Nanobody design against a bacterial TIGR02450 family Trp-rich protein

A phenylalanine on one strand of the target, a bacterial TIGR02450 family Trp-rich protein, lay where the starting nanobody's CDR2 and CDR3 loops met.

Target sequence: MIHRKKLLRSKWTAINPQNKEKHFIVTQCFKEKGDKIKTVKLEAVYSKKSSFIEWSELQDNEKWLQGWQ

Starting nanobody: QVQLVESGGGSVQAGGSLRLSCAASGRTSSLRLMAWFRQAPGKERENVAVILWRSGFAYYAESVKGRFTISRDNAKNTVYLQMNSLKPEDTAVYYCAATTKLGPGQRLDSYYDYWGQGTQVTVSS

A model of the two together, with the target as the first chain:
Amino acid sequence: MIHRKKLLRSKWTAINPQNKEKHFIVTQCFKEKGDKIKTVKLEAVYSKKSSFIEWSELQDNEKWLQGWQ
Amino acid sequence: QVQLVESGGGSVQAGGSLRLSCAASGRTSSLRLMAWFRQAPGKERENVAVILWRSGFAYYAESVKGRFTISRDNAKNTVYLQMNSLKPEDTAVYYCAATTKLGPGQRLDSYYDYWGQGTQVTVSS
């Protein structure tokens, strides 16, 4: 489990990669009004392309592993 | 249960600007993402920009970074694409799209459930 202070620039691995996109880095974190961080922007290392994903999904260890593994 | 209507397309000389609008109606409170896609003749439809529906944060295809801006008007349930410094390569039918999902794959057109009918943008040299 990652501490919130270290989320930006954190490294992640998709357990079931799509389109050769296995390794990711968090490039931005977003708060919604009145809320803690709920959404992050992930950049795929392979393609350099970004996606938005829920913070809670990254905490799902059936889908995501912390670090590049 | 969401309808999308694009407007603002047209013809412009290279270097010019256009602003596209996408008005959303229906059950818009469940939307998570909206996006602009474009399709030039003989090419696959490609993502141009994606915006978080509620917060307005966005990202862009590399080919349009610095020239295009996606934005949202909170009061009108409308998303815009401001296109500056237009090039002949930007000529395409532009579509707005929306989904209630938030996850990987959002750059693919198959990720989006709701689509407008498209608006033609033509950039002449």

That residue was target F52; numbering runs sequentially along each chain, without an antibody scheme. All structures were predicted, and every outcome came from comparing computed interface scores, with nothing measured. Each mutant was compared with the parent sequence, the best design up to that point. Changes always refer to the nanobody.

1. L52F+L108Y ranked lower than the starting sequence. In CDR2, L52 had rested against target F30, T39 and F52, while L108 in CDR3 had made no lasting contact. A rigid ring may have fitted that surface less well than leucine, but the mutant could not be placed reliably, so this was only an inference.

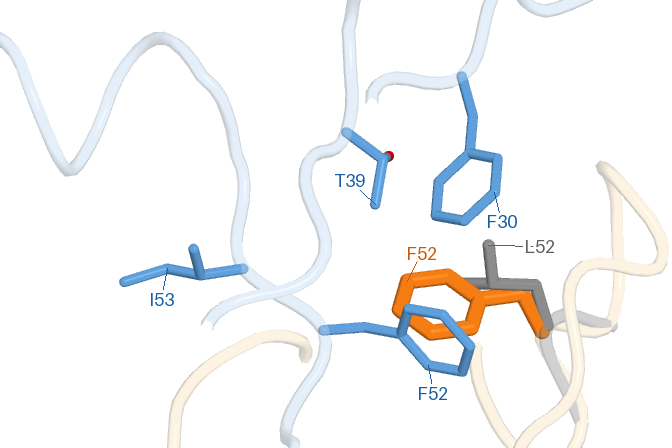
L52F overlaid on the parent's pose near target F30, T39 and F52, with the old side chain gray, the new one orange and target residues blue. The close-ups each come from a single predicted structure, whose polar contacts are dashed; the text counts only contacts that most of the models share.

2. L52I+Y59F was predicted to impair binding. Y59 in CDR2 had lain along target S50, S51 and F52, hydrogen-bonding to the S50 backbone. Phenylalanine lacked the hydroxyl for that bond, and isoleucine moved the branch point of the side chain beside target F30. Either could have mattered, and no dependable pose emerged.

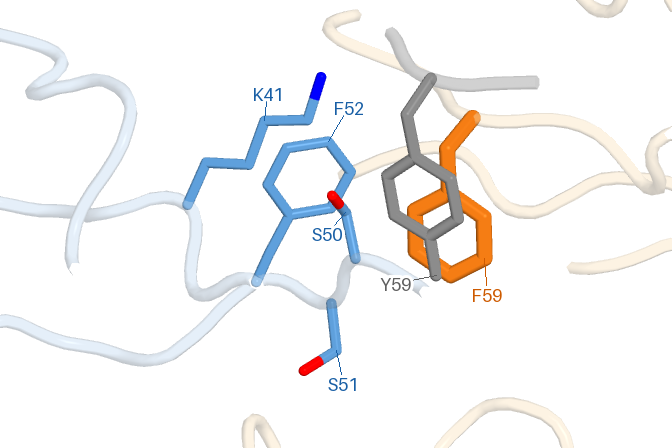
Y59F beside target K41, S50, S51 and F52.

3. L33I+R107M was a poorer predicted binder. L33 in CDR1 had only grazed target F52, but R107 in CDR3 had formed a salt bridge with target E21 and hydrogen bonds to S51 and the S50 backbone. Methionine offered length without charge or a hydrogen-bond donor, a plausible loss, although the mutant's placement was uncertain.

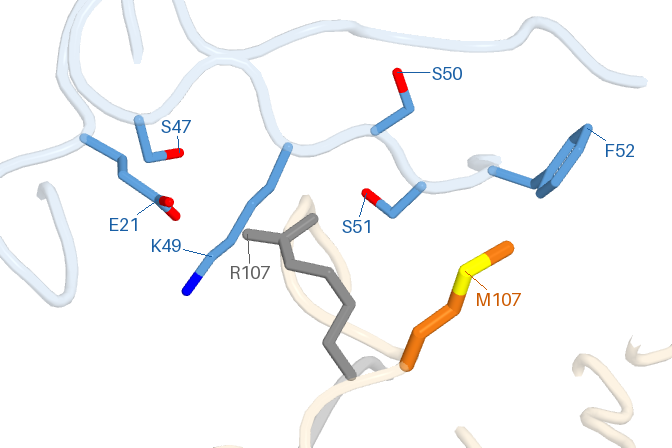
R107M near target E21, K49, S50 and S51.

4. L52D+R54K, both in CDR2, was predicted to improve binding and became the parent sequence. D52 gave up leucine's contact with target F30 but stayed against T39 and F52, adding a hydrogen bond to T39. Where R54 had hardly reached target E32, K54 formed a salt bridge with it and lay against F30. Nanobody R32 also gained a bond to T39, while Y59 and R107 lost bonds to the target's serines. Matching polar partners on the CDR2 side probably outweighed those losses.

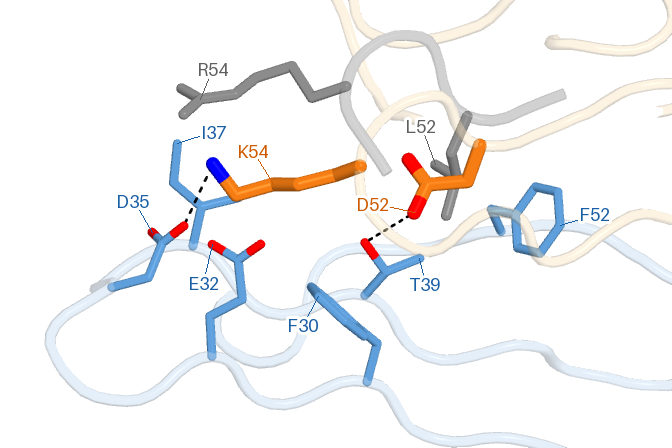
L52D+R54K near target F30, E32, T39 and F52.

5. R32L+A58F ranked far lower, with no trustworthy pose. Leucine could supply neither the salt bridge to target E54 nor the hydrogen bond to T39 that R32 had provided from CDR1. A58 in CDR2 had bonded to target K41 through its backbone, so a large ring there had no evident role.

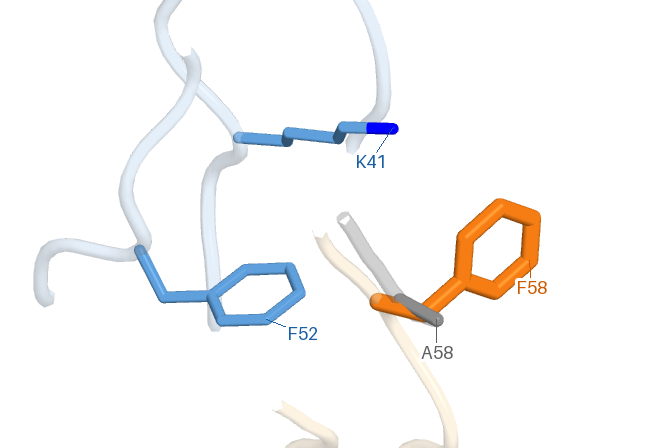
A58F superimposed on the parent's pose beside target K41 and F52.

6. A58E+L102I was greatly inferior by the score. Glutamate might have paired with nearby target K41, but the model found no convincing complex. L102 in CDR3 had nestled against target F52, I53 and E54, and isoleucine, branching closer to the backbone, may have fitted that spot poorly.

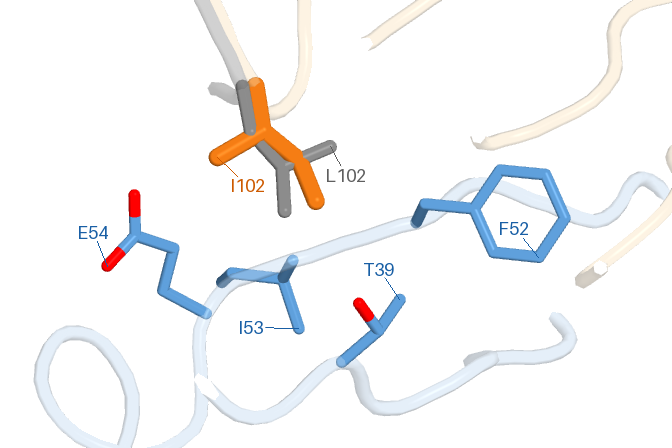
L102I placed on the parent's pose near target F52, I53 and E54.

7. K54D+L102Y was predicted to diminish binding sharply. Aspartate put a negative charge where K54 had paired with target E32, presumably turning attraction into repulsion. Tyrosine brought a broad ring to leucine's place beside target F52 and I53. Without a reliable pose, the effects could not be separated.

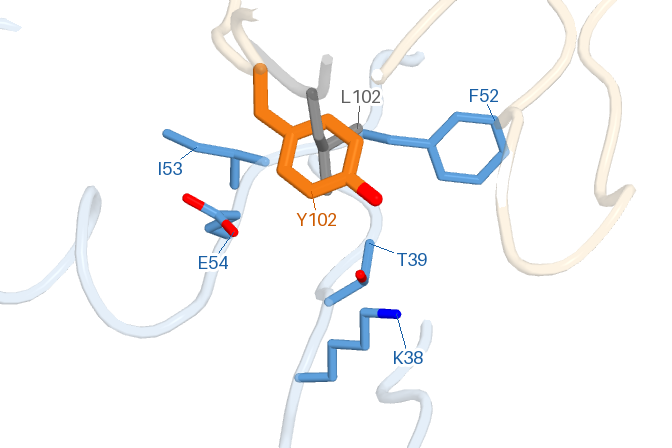
L102Y beside target T39, F52, I53 and E54.

8. I51R+Y59R was a much poorer predicted binder, and its position on the target was unresolved. I51 in CDR2 had scarcely met target F52 and may mainly have supported its own loop. At 59, a flexible cation replaced the ring covering target S50 to F52, perhaps uncomfortably close to target K41.

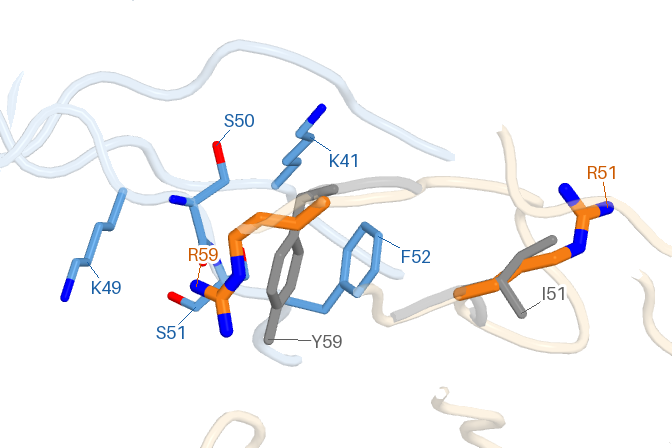
I51R+Y59R overlaid on the parent's pose near target K41, S50, S51 and F52.

9. L102M+P104R, both in CDR3, ranked higher and was carried forward. Methionine preserved leucine's contacts with target F52, I53 and E54. P104 had made no persistent contact in the parent sequence, whereas R104 hydrogen-bonded to the backbone of target N16 and leaned on Q18 and W64. Arginine's long stem can lie against aromatic rings, and this added reach was the likelier source of the gain.

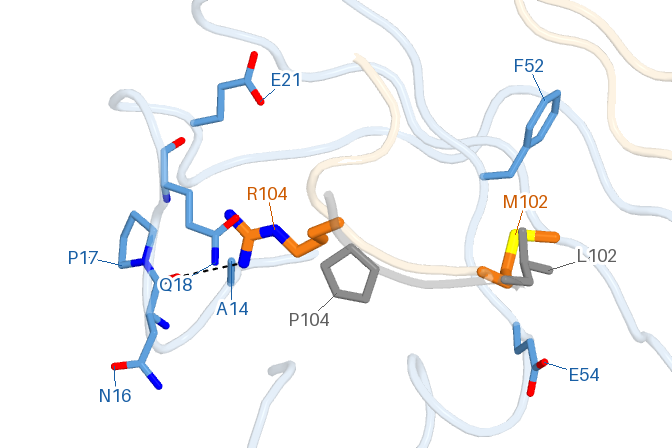
L102M+P104R near target N16, Q18, F52 and E54.

10. R32F+Y59S was predicted to impair binding severely. Phenylalanine removed the charge that had paired with target E54. Serine retained a hydroxyl but was probably too short to cover target S50 to F52 as tyrosine had. The prediction did not settle on a pose that could test either explanation.

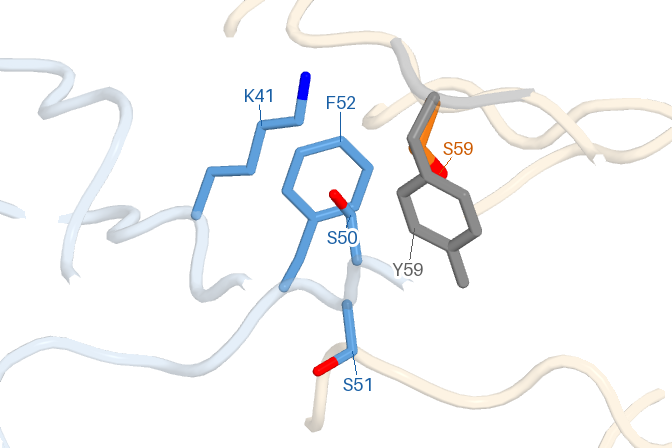
Y59S superimposed on the parent's pose beside target S50, S51 and F52.

11. Y59H+Q106D+Y111F was superior by the score and became the parent sequence. H59 kept a ring against target S50 to F52 and recovered the hydrogen bond to the S50 backbone. In CDR3, D106 retained glutamine's contact with target S51 and its bond to the F52 backbone, though it no longer packed against F52. Nanobody G103 gained a backbone-to-backbone bond with that residue. Neither side chain at 111 touched the target consistently. Compact polar residues may have let the loops meet the strand's backbone more closely, but no change was tested alone.

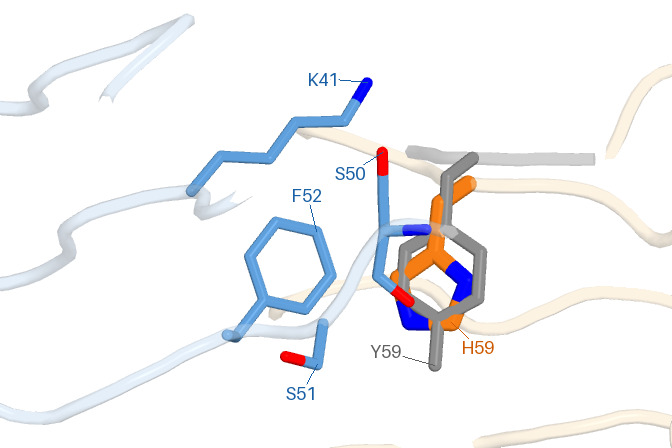
Y59H beside target K41, S50, S51 and F52.

12. M102L+L108Y was predicted to boost binding, and both changes were kept. The restored leucine held target F52, I53 and E54 but lacked methionine's contact with T39. Y108 hydrogen-bonded to target N19, where L108 had found no steady partner, although R32 and R107 lost bonds to the target's backbone. The new bond plausibly helped. L108Y had also appeared in mutant 1, so that result may have reflected L52F or the different parent sequence.

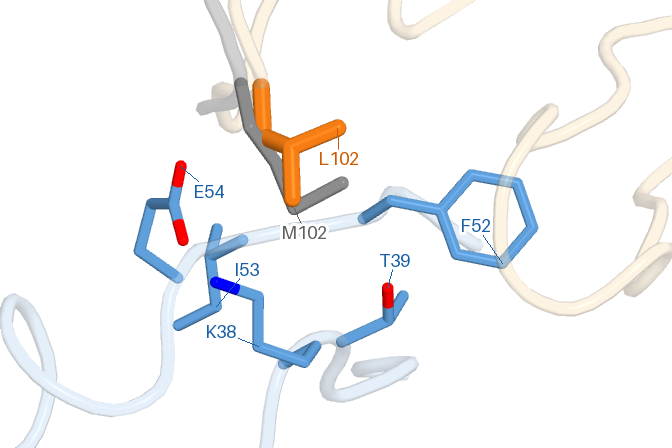
M102L near target T39, F52, I53 and E54.

13. L33V+A58Q ranked far below the parent sequence. L33 had by now come to rest on target F52, and the shorter valine lost that contact. Q58 merely kept the backbone bond to target K41. Nanobody D106 also lost its hold on target S51 and the F52 backbone, suggesting a loosened fit around the central strand.

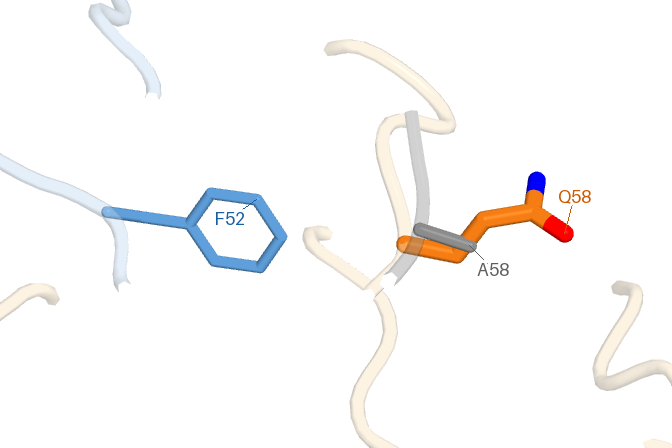
A58Q shown with target F52.

14. R104P+Y108E was inferior by the score. R104 had lain against target F24 and W64, whereas proline only brushed W64, S51 and F52. Glutamate at 108 made just a glancing contact with target N19 in place of tyrosine's hydrogen bond. R107 regained its bond to the target S50 backbone, apparently too little to offset the shorter reach of CDR3.

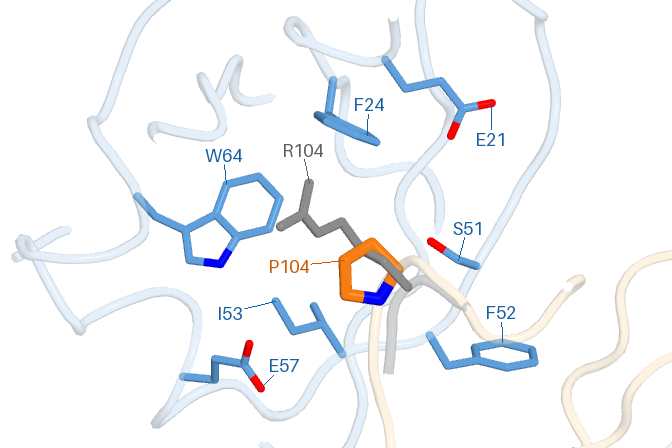
R104P near target F24, S51, F52 and W64.

15. S55G+D106S was predicted to diminish binding greatly, and no credible pose was found. Glycine removed the small CDR2 side chain that had touched target F30 and may have loosened the loop. Serine at 106 was possibly too short to bond to the target F52 backbone as both glutamine and aspartate had.

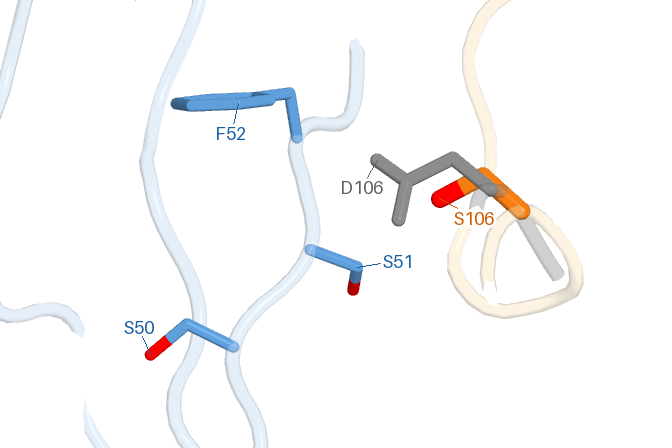
D106S beside target S50, S51 and F52.

16. V50Y+R107Y was a far poorer predicted binder. In CDR2, Y50 kept valine's contact with target F52 and added a bond to the S50 backbone. Y107 touched target E21, K49 and S50, but exchanged the E21 salt bridge for a neutral hydrogen bond. Meanwhile nanobody D52 lost target T39, and F57 lost Q28. The bulky rings may have shifted CDR2, at a cost the new contacts did not repay.

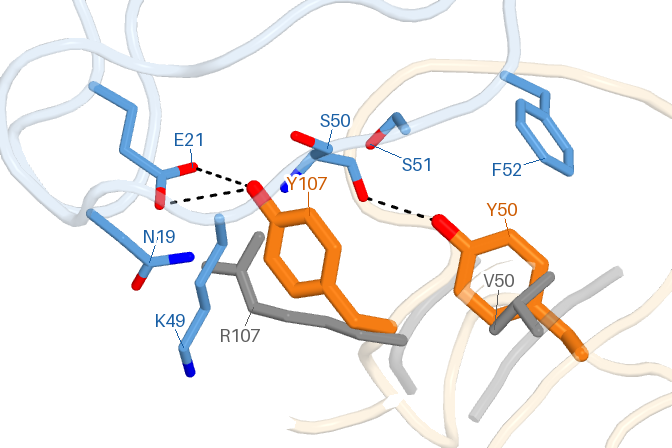
V50Y+R107Y near target E21, K49, S50 and F52.

17. H59Y+D106R ranked much lower and could not be positioned with confidence. Tyrosine had served at 59 in earlier parent sequences, so suspicion fell more on R106, though it was not isolated. It replaced a short acid, fitted against target S51 and the F52 backbone, with a long cation next to nanobody R107.

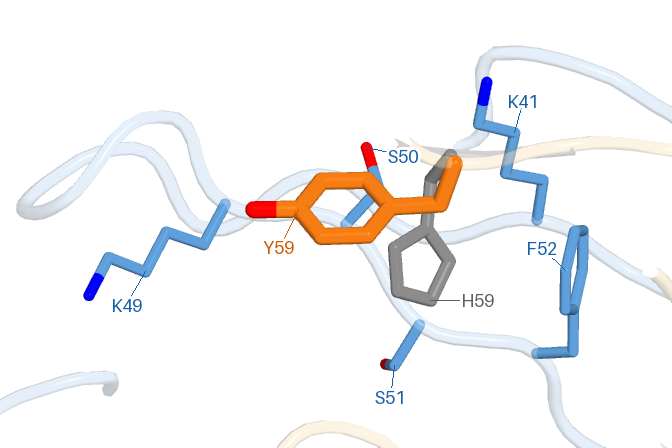
H59Y overlaid on the parent's pose near target K41, S50, S51 and F52.

The best design overall was mutant 12, which differed from the start by L52D+R54K+Y59H+P104R+Q106D+L108Y+Y111F. It ranked far higher than the starting nanobody, and its predicted interface was moderately confident.

Final sequence: QVQLVESGGGSVQAGGSLRLSCAASGRTSSLRLMAWFRQAPGKERENVAVIDWKSGFAHYAESVKGRFTISRDNAKNTVYLQMNSLKPEDTAVYYCAATTKLGRGDRYDSFYDYWGQGTQVTVSS

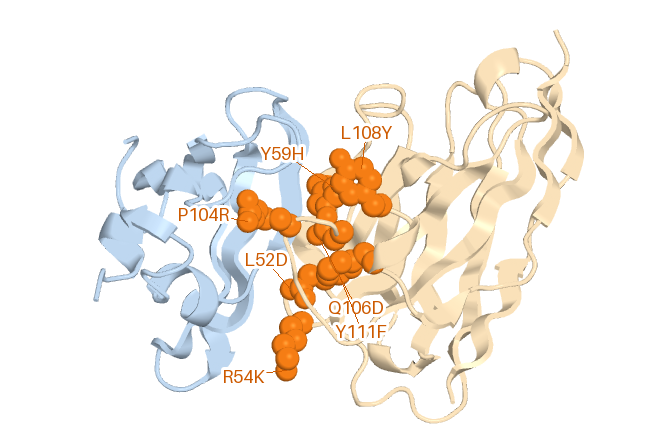
The final complex, with the target pale blue, the nanobody pale orange and side chains that differ from the start as orange spheres.

Because changes always came together, preferences at single positions remained inferences. The predictions favored surrounding target F52 with modest nonpolar side chains, nanobody L33, V50 and leucine or methionine at 102, alongside the F57 ring, which also covered target Q28 to F30. They favored hydrogen bonds to the central strand's backbone, from a polar ring such as H59, from G103 and from a compact polar residue such as D106.

Around that center, the predictions favored matched partners: nanobody R32 for target E54, K54 for E32, R107 for E21 and D52 for T39. Long side chains extended CDR3, with R104 reaching target F24 and W64, and Y108 reaching N19.

The predictions disfavored mutants that removed or reversed those positive charges, enlarged nanobody A58, stripped the polar ring from 59, or put aromatic or beta-branched residues at 52 or 102. Shortening the side chains at 33, 55 or 104, and placing serine or arginine at 106, likewise accompanied poorer predicted binding.